# A minibinder for a Macrophomina phaseolina DUF7730 domain-containing protein

Target sequence: MAAVVNVRNHHKHYELSSSSANTALLQTCRAIYREAVDVLYTTNTFDASHPQTFVYFARTIPPRRLAAITSLNVTWMGGRSPVGYELSWGHSDGAPVWWGPLWQIVITQMPRLRHLRLRLCNIDRRSWREAEDLLLRSLLPLRGLSSFELERARVPEPSISVAGQPVPVEFSELGNEIRHIVCAPSGT

Starting binder sequence: MEDYEVYQKVKKTLPDGGFLAFFFAIDEEGNRHIIIEYYPPDYEFPDDFDDENNLEYELLFED

This is the structural model for those sequences.
């Protein structure tokens, strides 16, 4: 908190090196600045509503900042997102273009990640189980998380069978096991 | 649906002309979030988005 106020007073000006008298002030400001950066990256949950958005973000920041992130929320939006409209799970052999790259970034560049929430939203009722399984398989190399949550949102209403019985949407078996897998200790 | 109180908005122009938008927010439980959205090059931003002259922008991107 204090670092944010202090940085506003000292870091709004990029032309700080007018004389050697400013060297001690610059060094003090840099230390406070680095602490504020660390606080920003370690205490906030980064929330990516689209996989493509997080990939762009990760490519934009320095690797050491990406490596400091401890909490991430990722949403997969079926059918309704502009990016998701171009991907039909029932009509294509490919994984979503950005899903694989997103998880490769998380697995290889985010060693401090401890809290992960995955929201799967609005997947077609005919393919929820299959799509969920495919999506969750990208997370299998993850280990060492302190918490993992799988949220299923906008789950379609049960369909009605020929016999008049409600038939709920089927979910993947992996959905039941994924928390145990990714929260398991690293290297043990 | 999540209820957020957004207290700061920042945008960064990408080399391809698109934008990353950052919403600094607090959820109902008091947890802090940085919500990230992508916008195409022709998007017209409201006046309340800050850019490179903003502290949070500097903290996010500058080394």
């Amino acid at each position: 908190m204090a670092a944010v106020v202090n940085v506003r007073n000292h870091h709004k000006h990029y032309e700080l090196s007018s004389s050697s008298a400013n060297t001690a002030l610059l060094q003090t400001c840099r230390a406070i600045y680095r602490e504020a950066v660390d606080v920003l990256y370690t205490t906030n949950t980064f929330d990516a509503s689209h996989p493509q958005t997080f990939v762009y973000f990760a490519r934009t920041i320095p690797p050491r900042r990406l490596a400091a992130i401890t909490s991430l929320n990722v949403t997969w939006m079926g059918g309704r997102s502009p990016v998701g409209y171009e991907l039909s799970w029932g009509h294509s052999d490919g994984a979503p273009v950005w899903w694989g790259p997103l998880w490769q970034i998380v697995i290889t560049q985010m060693p401090r990640l401890r809290h992960l929430r995955l929201r799967l939203c609005n997947i077609d009722r005919r393919s929820w189980r299959e799509a969920e399984d495919l999506l969750l398989r990208s997370l299998l190399p993850l280990r060492g998380l302190s918490s993992f949550e799988l949220e299923r949102a906008r789950v379609p209403e049960p369909s009605i069978s020929v016999a008049g019985q409600p038939v709920p949407v089927e979910f993947s078996e992996l959905g039941n096991e994924i928390r145990h897998i990714v929260c398991a200790p690293s290297g043990t | 649906m999540e209820d957020y109180e957004v207290y700061q908005k920042v945008k960064k122009t990408l080399p391809d002309g698109g934008f990353l938008a950052f919403f600094f927010a607090i959820d109902e439980e008091g947890n802090r979030h940085i919500i990230i959205e992508y916008y195409p090059p022709d998007y017209e931003f409201p006046d309340d988005f800050d850019d490179e002259n903003n502290l949070e922008y500097e903290l996010l991107f500058e080394d």

In the 63-residue starting design, the binder's third strand paired with the target strand at T45–D47. Its sheet covered target T53, Y56, F57 and T60, while its C-terminal helix and tail lay against target Y33–Y41 and R65.

All structures and effects on binding came from computational prediction, with nothing measured. Each candidate mutated the baseline, meaning the best binder up to that point.

## The paired strand, a loop and the C-terminal helix

P46E was flagged as probably indistinguishable from the baseline in binding. Neither proline nor glutamate made steady target contact from this loop. Binder I35 stopped packing on target D47, at no evident cost.

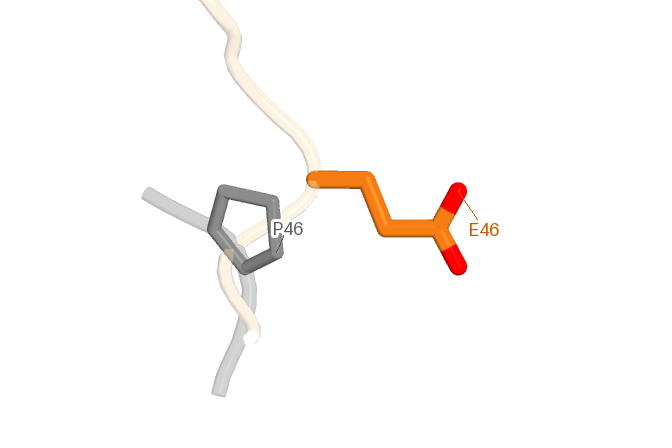
P46E, with no target residue close enough to draw; close-ups show old side chains in gray, new ones in orange and target residues in blue. Here and below, any dashes link polar atoms that lie close in one sampled model; the text follows the consensus of the predictions, so the two can differ.

With R32S included, the binder was expected to track the baseline closely. Both residues made a backbone hydrogen bond with target T45, which presumably left the side chain free to vary.

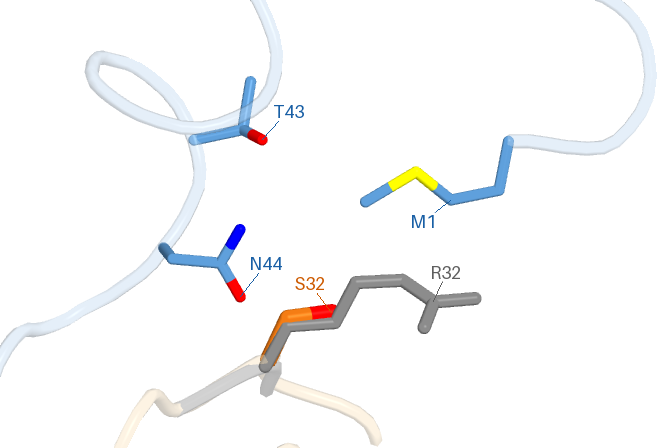
R32S beside target M1, T43 and N44.

Together, L60Q and D63E rendered the modelled binder less sticky toward the target. Q60 packed on target Y33 in place of the leucine's backbone hydrogen bonds to Y41 and R65. E63 kept neither the aspartate's salt bridge with target R65 nor its packing on P62. The pose shifted and binder E62 also lost its backbone bonds, suggesting a loosened tail, though neither mutation could be blamed alone.

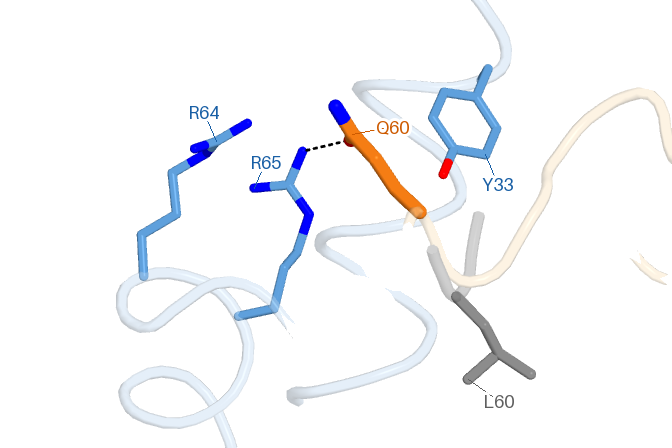
L60Q near target Y33, R64 and R65, with the old binder laid onto the new pose.

For E37V, predicted binding came out about equivalent to the baseline. The glutamate had hydrogen-bonded to target S49, whereas valine only grazed S49 and T53. That bond appeared dispensable, at least with a small, strand-favoring replacement.

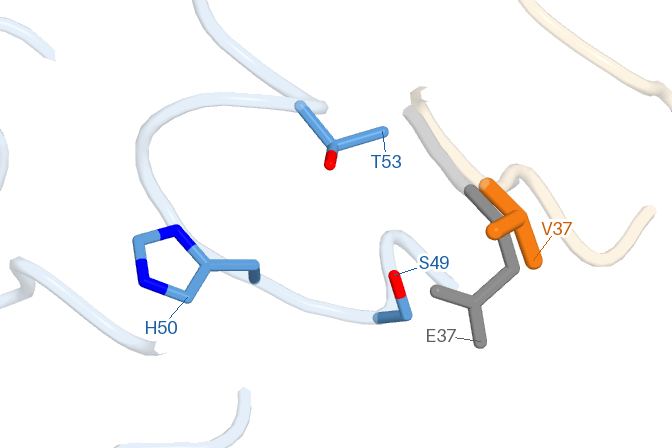
E37V beside target S49, H50 and T53.

The L59Y variant was thought to be less able to bind. Leucine had packed against target Y33, A36, V37 and L40. Tyrosine kept the first three but lost L40, and the backbone bonds from binder positions 59 and 60 to target R65 disappeared. The larger, flat ring probably fitted this hydrophobic patch less well.

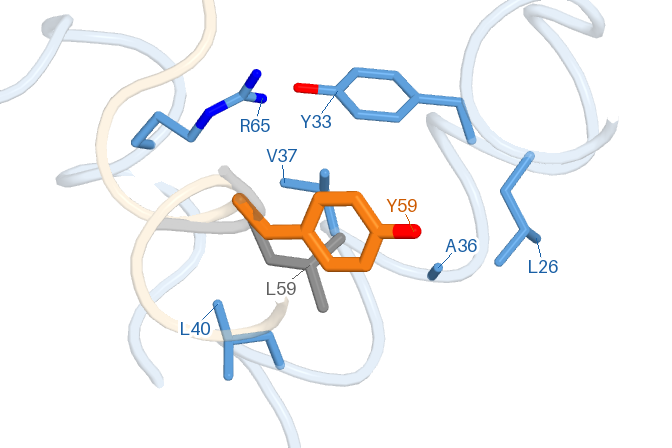
L59Y among target L26, Y33, A36, V37, L40 and R65.

With I34S and E58L, the binder likely ranked below the baseline. Isoleucine had packed on target L40, N44 and F46. Serine kept the strand pairing and F46 contact and hydrogen-bonded to N44, but lost L40, and the pose shifted. L58 retained the backbone bond to target Y33. Lost nonpolar packing at position 34 was a plausible cause, but was not tested separately.

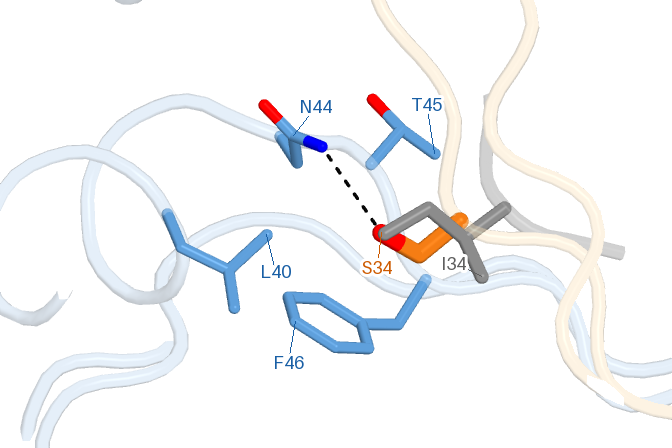
I34S beside target L40, N44, T45 and F46.

## The sheet against target Y56 and F57

L20A was flagged as a probably looser binder than the baseline. Leucine had rested on target Y56 and F57, and alanine made no steady contact. With no other contacts changing, this suggested that the aromatic pair needed a nonpolar side chain long enough to cover it.

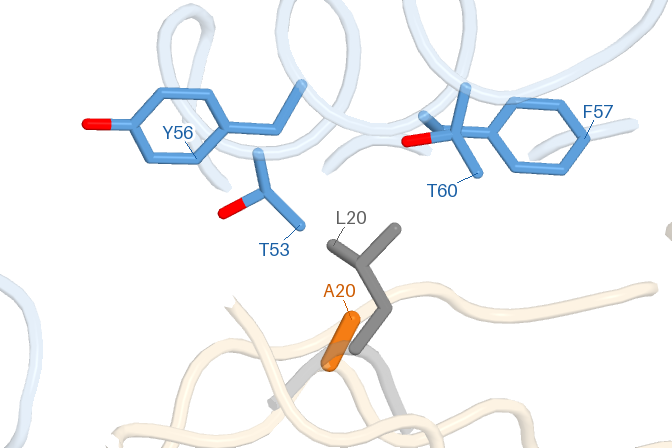
L20A facing target T53, Y56, F57 and T60.

Carrying L20K and Y38A, the binder was predicted to underperform the baseline by a wide margin. K20 hydrogen-bonded to target T60 instead of packing on Y56 and F57. A38 only brushed target T53, where tyrosine had covered T53 and Y56. The pose moved, and binder K12 and F61 left target T60. Removing two contacts from the same aromatic surface probably compounded the loss.

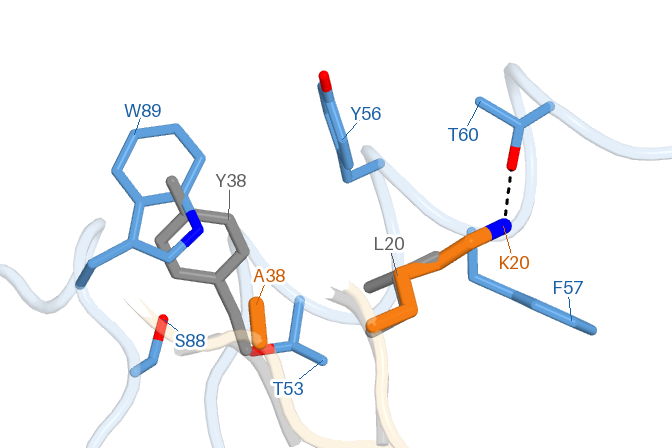
Y38A and L20K near target T53, Y56, F57, T60, S88 and W89, with the old binder laid onto the new pose.

## The first strand, tail and loop

T13V with E62K made the binder stickier in the model, and the pair became the new baseline. Position 13 had no steady target contact before or after, and K62 kept the glutamate's backbone bonds to target Y33 and R65. Binder E2 lost its salt bridge with target R117. The contacts did not explain the gain, and neither mutation could be credited alone.

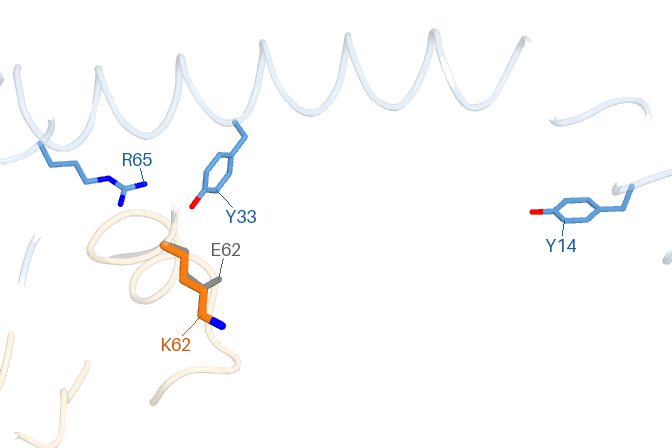
E62K beside target Y14, Y33 and R65.

The computed verdict on Y43F was roughly equal binding to the updated baseline. Neither ring made steady target contact, so the hydroxyl seemed unnecessary. Binder I36 lost a backbone bond with target S49 without apparent penalty.

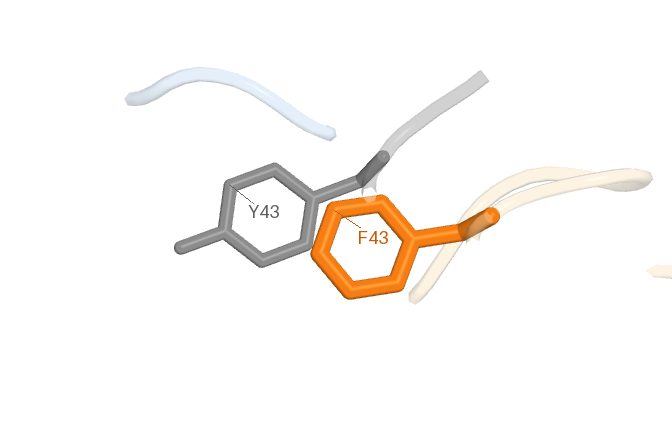
Y43F, with no target residue close enough to draw.

The D42G variant was thought to bind about as well as the baseline. Neither residue engaged the target steadily, and this loop position apparently tolerated losing a charge and gaining flexibility.

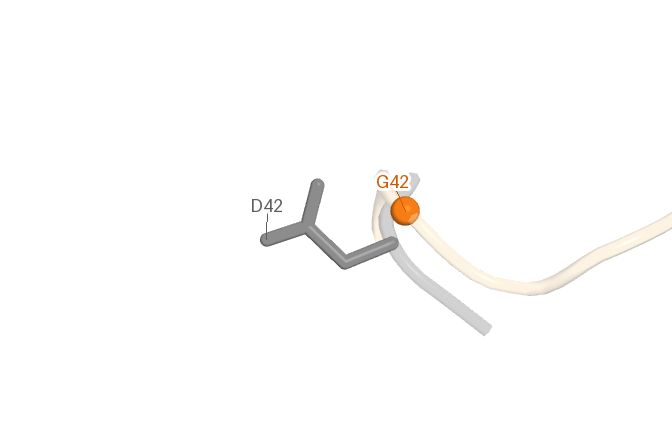
D42G, with the old binder laid onto the new pose and no target residue close enough to draw.

## The sheet and its neighbors

With F22W and I34T, the binder likely ranked far below the baseline. W22 kept the phenylalanine's contact with target F57 and added I61. T34, like serine earlier, hydrogen-bonded to target N44 and lost L40. The pose shifted, and binder L59 came off target A36 and L40. Extra bulk at 22, polarity at 34, or both may have unsettled the packing.

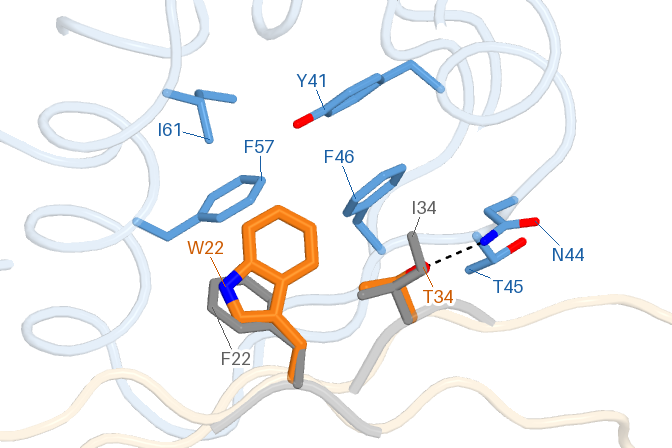
I34T and F22W near target Y41, N44, T45, F46, F57 and I61, with the old binder laid onto the new pose.

E37K with F45L was flagged as probably much looser than the baseline. In this comparison E37 only grazed target S49 and T53, and K37 grazed T53 alone. Neither residue at binder position 45 made steady contact. The pose shifted, but these small contact changes did not account for so large a drop.

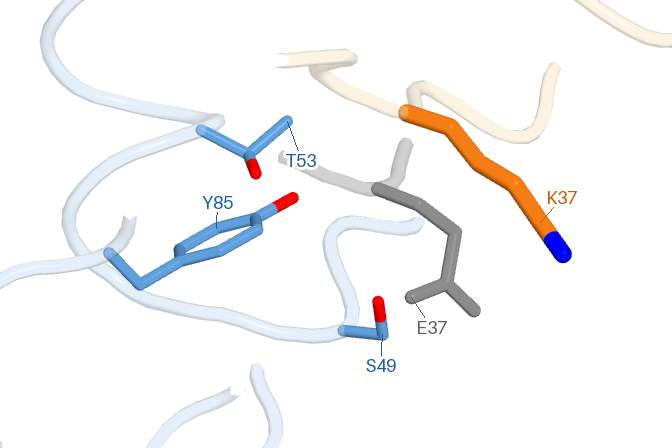
E37K beside target S49, T53 and Y85.

With L14M and F24K included, the binder was expected to fall well short of the baseline. Methionine preserved the leucine's packing on target Y56, while lysine lost the phenylalanine's light touch on target L40. The pose changed, and binder L59 lost target A36, V37 and L40. A charge beside this hydrophobic cluster seemed the likelier culprit, although the mutations were not separated.

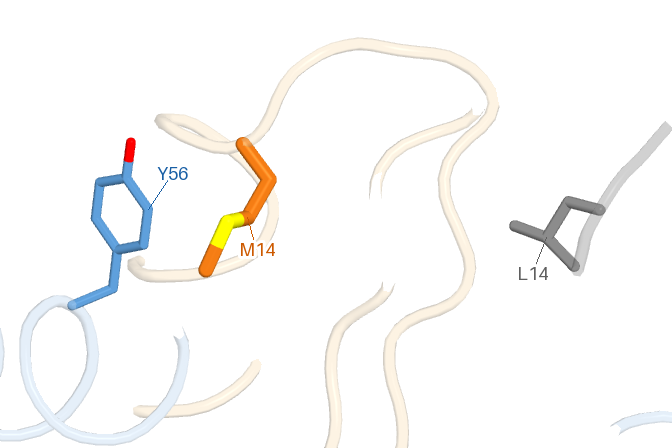
L14M beside target Y56, with the old binder laid onto the new pose.

## The paired strand and the start of the helix

I36H left the modelled binder about as sticky as the baseline. Isoleucine had packed on target T53 and F57. Histidine packed on F46, D47, A48, T53 and F54, kept the strand pairing and added a hydrogen bond to the D47 backbone. Binder L60 and F61 picked up target F57. The cost of burying a polar ring may have offset the added contacts.

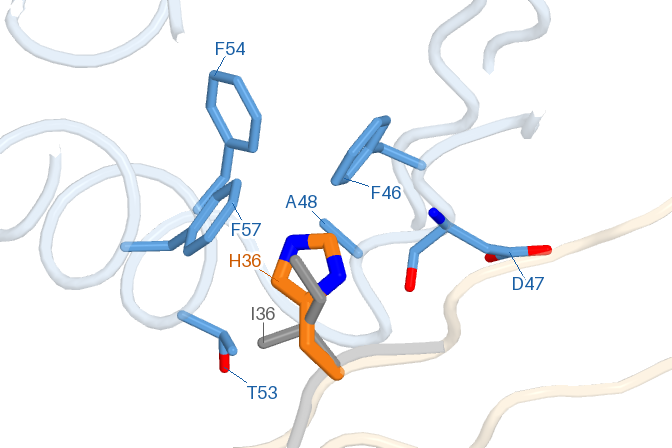
I36H among target F46, D47, A48, T53, F54 and F57.

For E58R, predicted binding came out better than the baseline, and the mutation was carried forward. Arginine kept the glutamate's backbone bond to target Y33, and binder P40 gained packing on target G84. Like E62K, it replaced an acid with a base on a very acidic binder, so easing internal repulsion may have helped. No new contact of the arginine explained the gain.

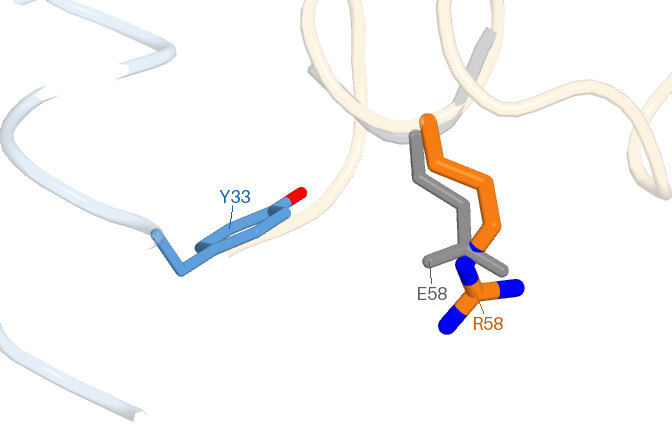
E58R beside target Y33.

The E37K variant, this time alone, was thought to be far less able to bind than the new baseline. The hydrogen bond to target S49 gave way to a faint contact with T53. The pose shifted, and binder I36 lost a backbone bond with S49. Since valine had been tolerated, lysine's positive charge or length was the likelier problem, and it could have accounted for the earlier drop with F45L.

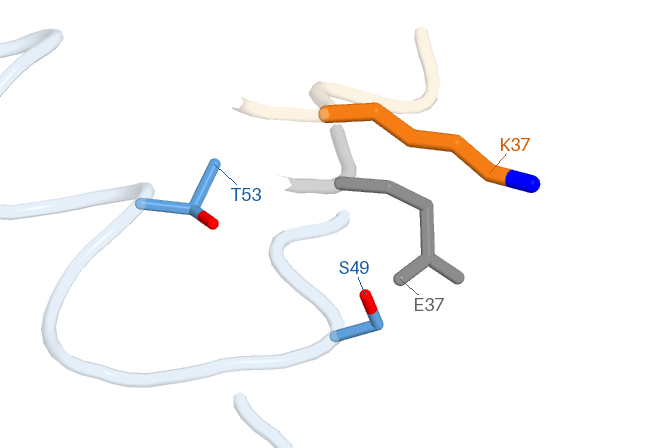
E37K beside target S49 and T53.

## The final interface

The best design carried T13V, E58R and E62K. It was predicted to bind better than the start, with a confidently modelled interface.

Final binder sequence: MEDYEVYQKVKKVLPDGGFLAFFFAIDEEGNRHIIIEYYPPDYEFPDDFDDENNLEYRLLFKD

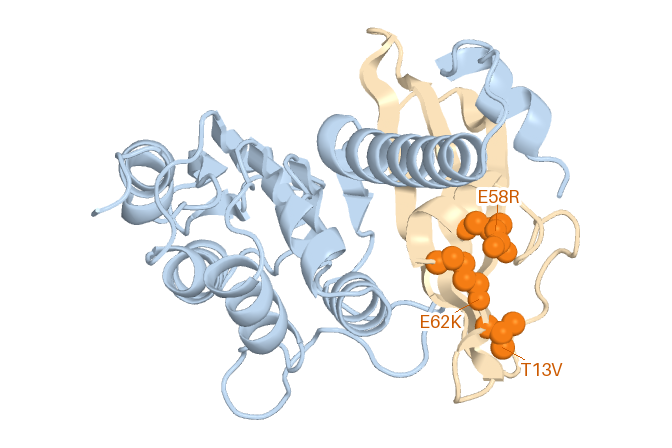
The final complex, with the target in pale blue, the binder in pale orange and side chains that differ from the start as orange spheres.

The predictions favored a binder strand paired through positions 32, 34 and 36 with target T45, D47 and S49, flanked by nonpolar packing. Binder L20, F22 and Y38 covered the target surface around Y56 and F57, while I34, F24 and L59 gathered around L40. Leucine was preferred to alanine at 20 and to tyrosine at 59. Support for keeping L14, F22, F24, I34, Y38, L60 and D63 came only from paired mutations.

At the C-terminal end, the predictions favored preserving backbone bonds to target Y33, Y41 and R65, with arginine at binder position 58 and the V13 and K62 pair. Binder positions 32, 42, 43 and 46 tolerated the substitutions tried, as did 36 with histidine and 37 with valine. They argued against lysine at 37 and, less directly, against polar or charged side chains in either hydrophobic cluster around binder positions 20, 24 and 34.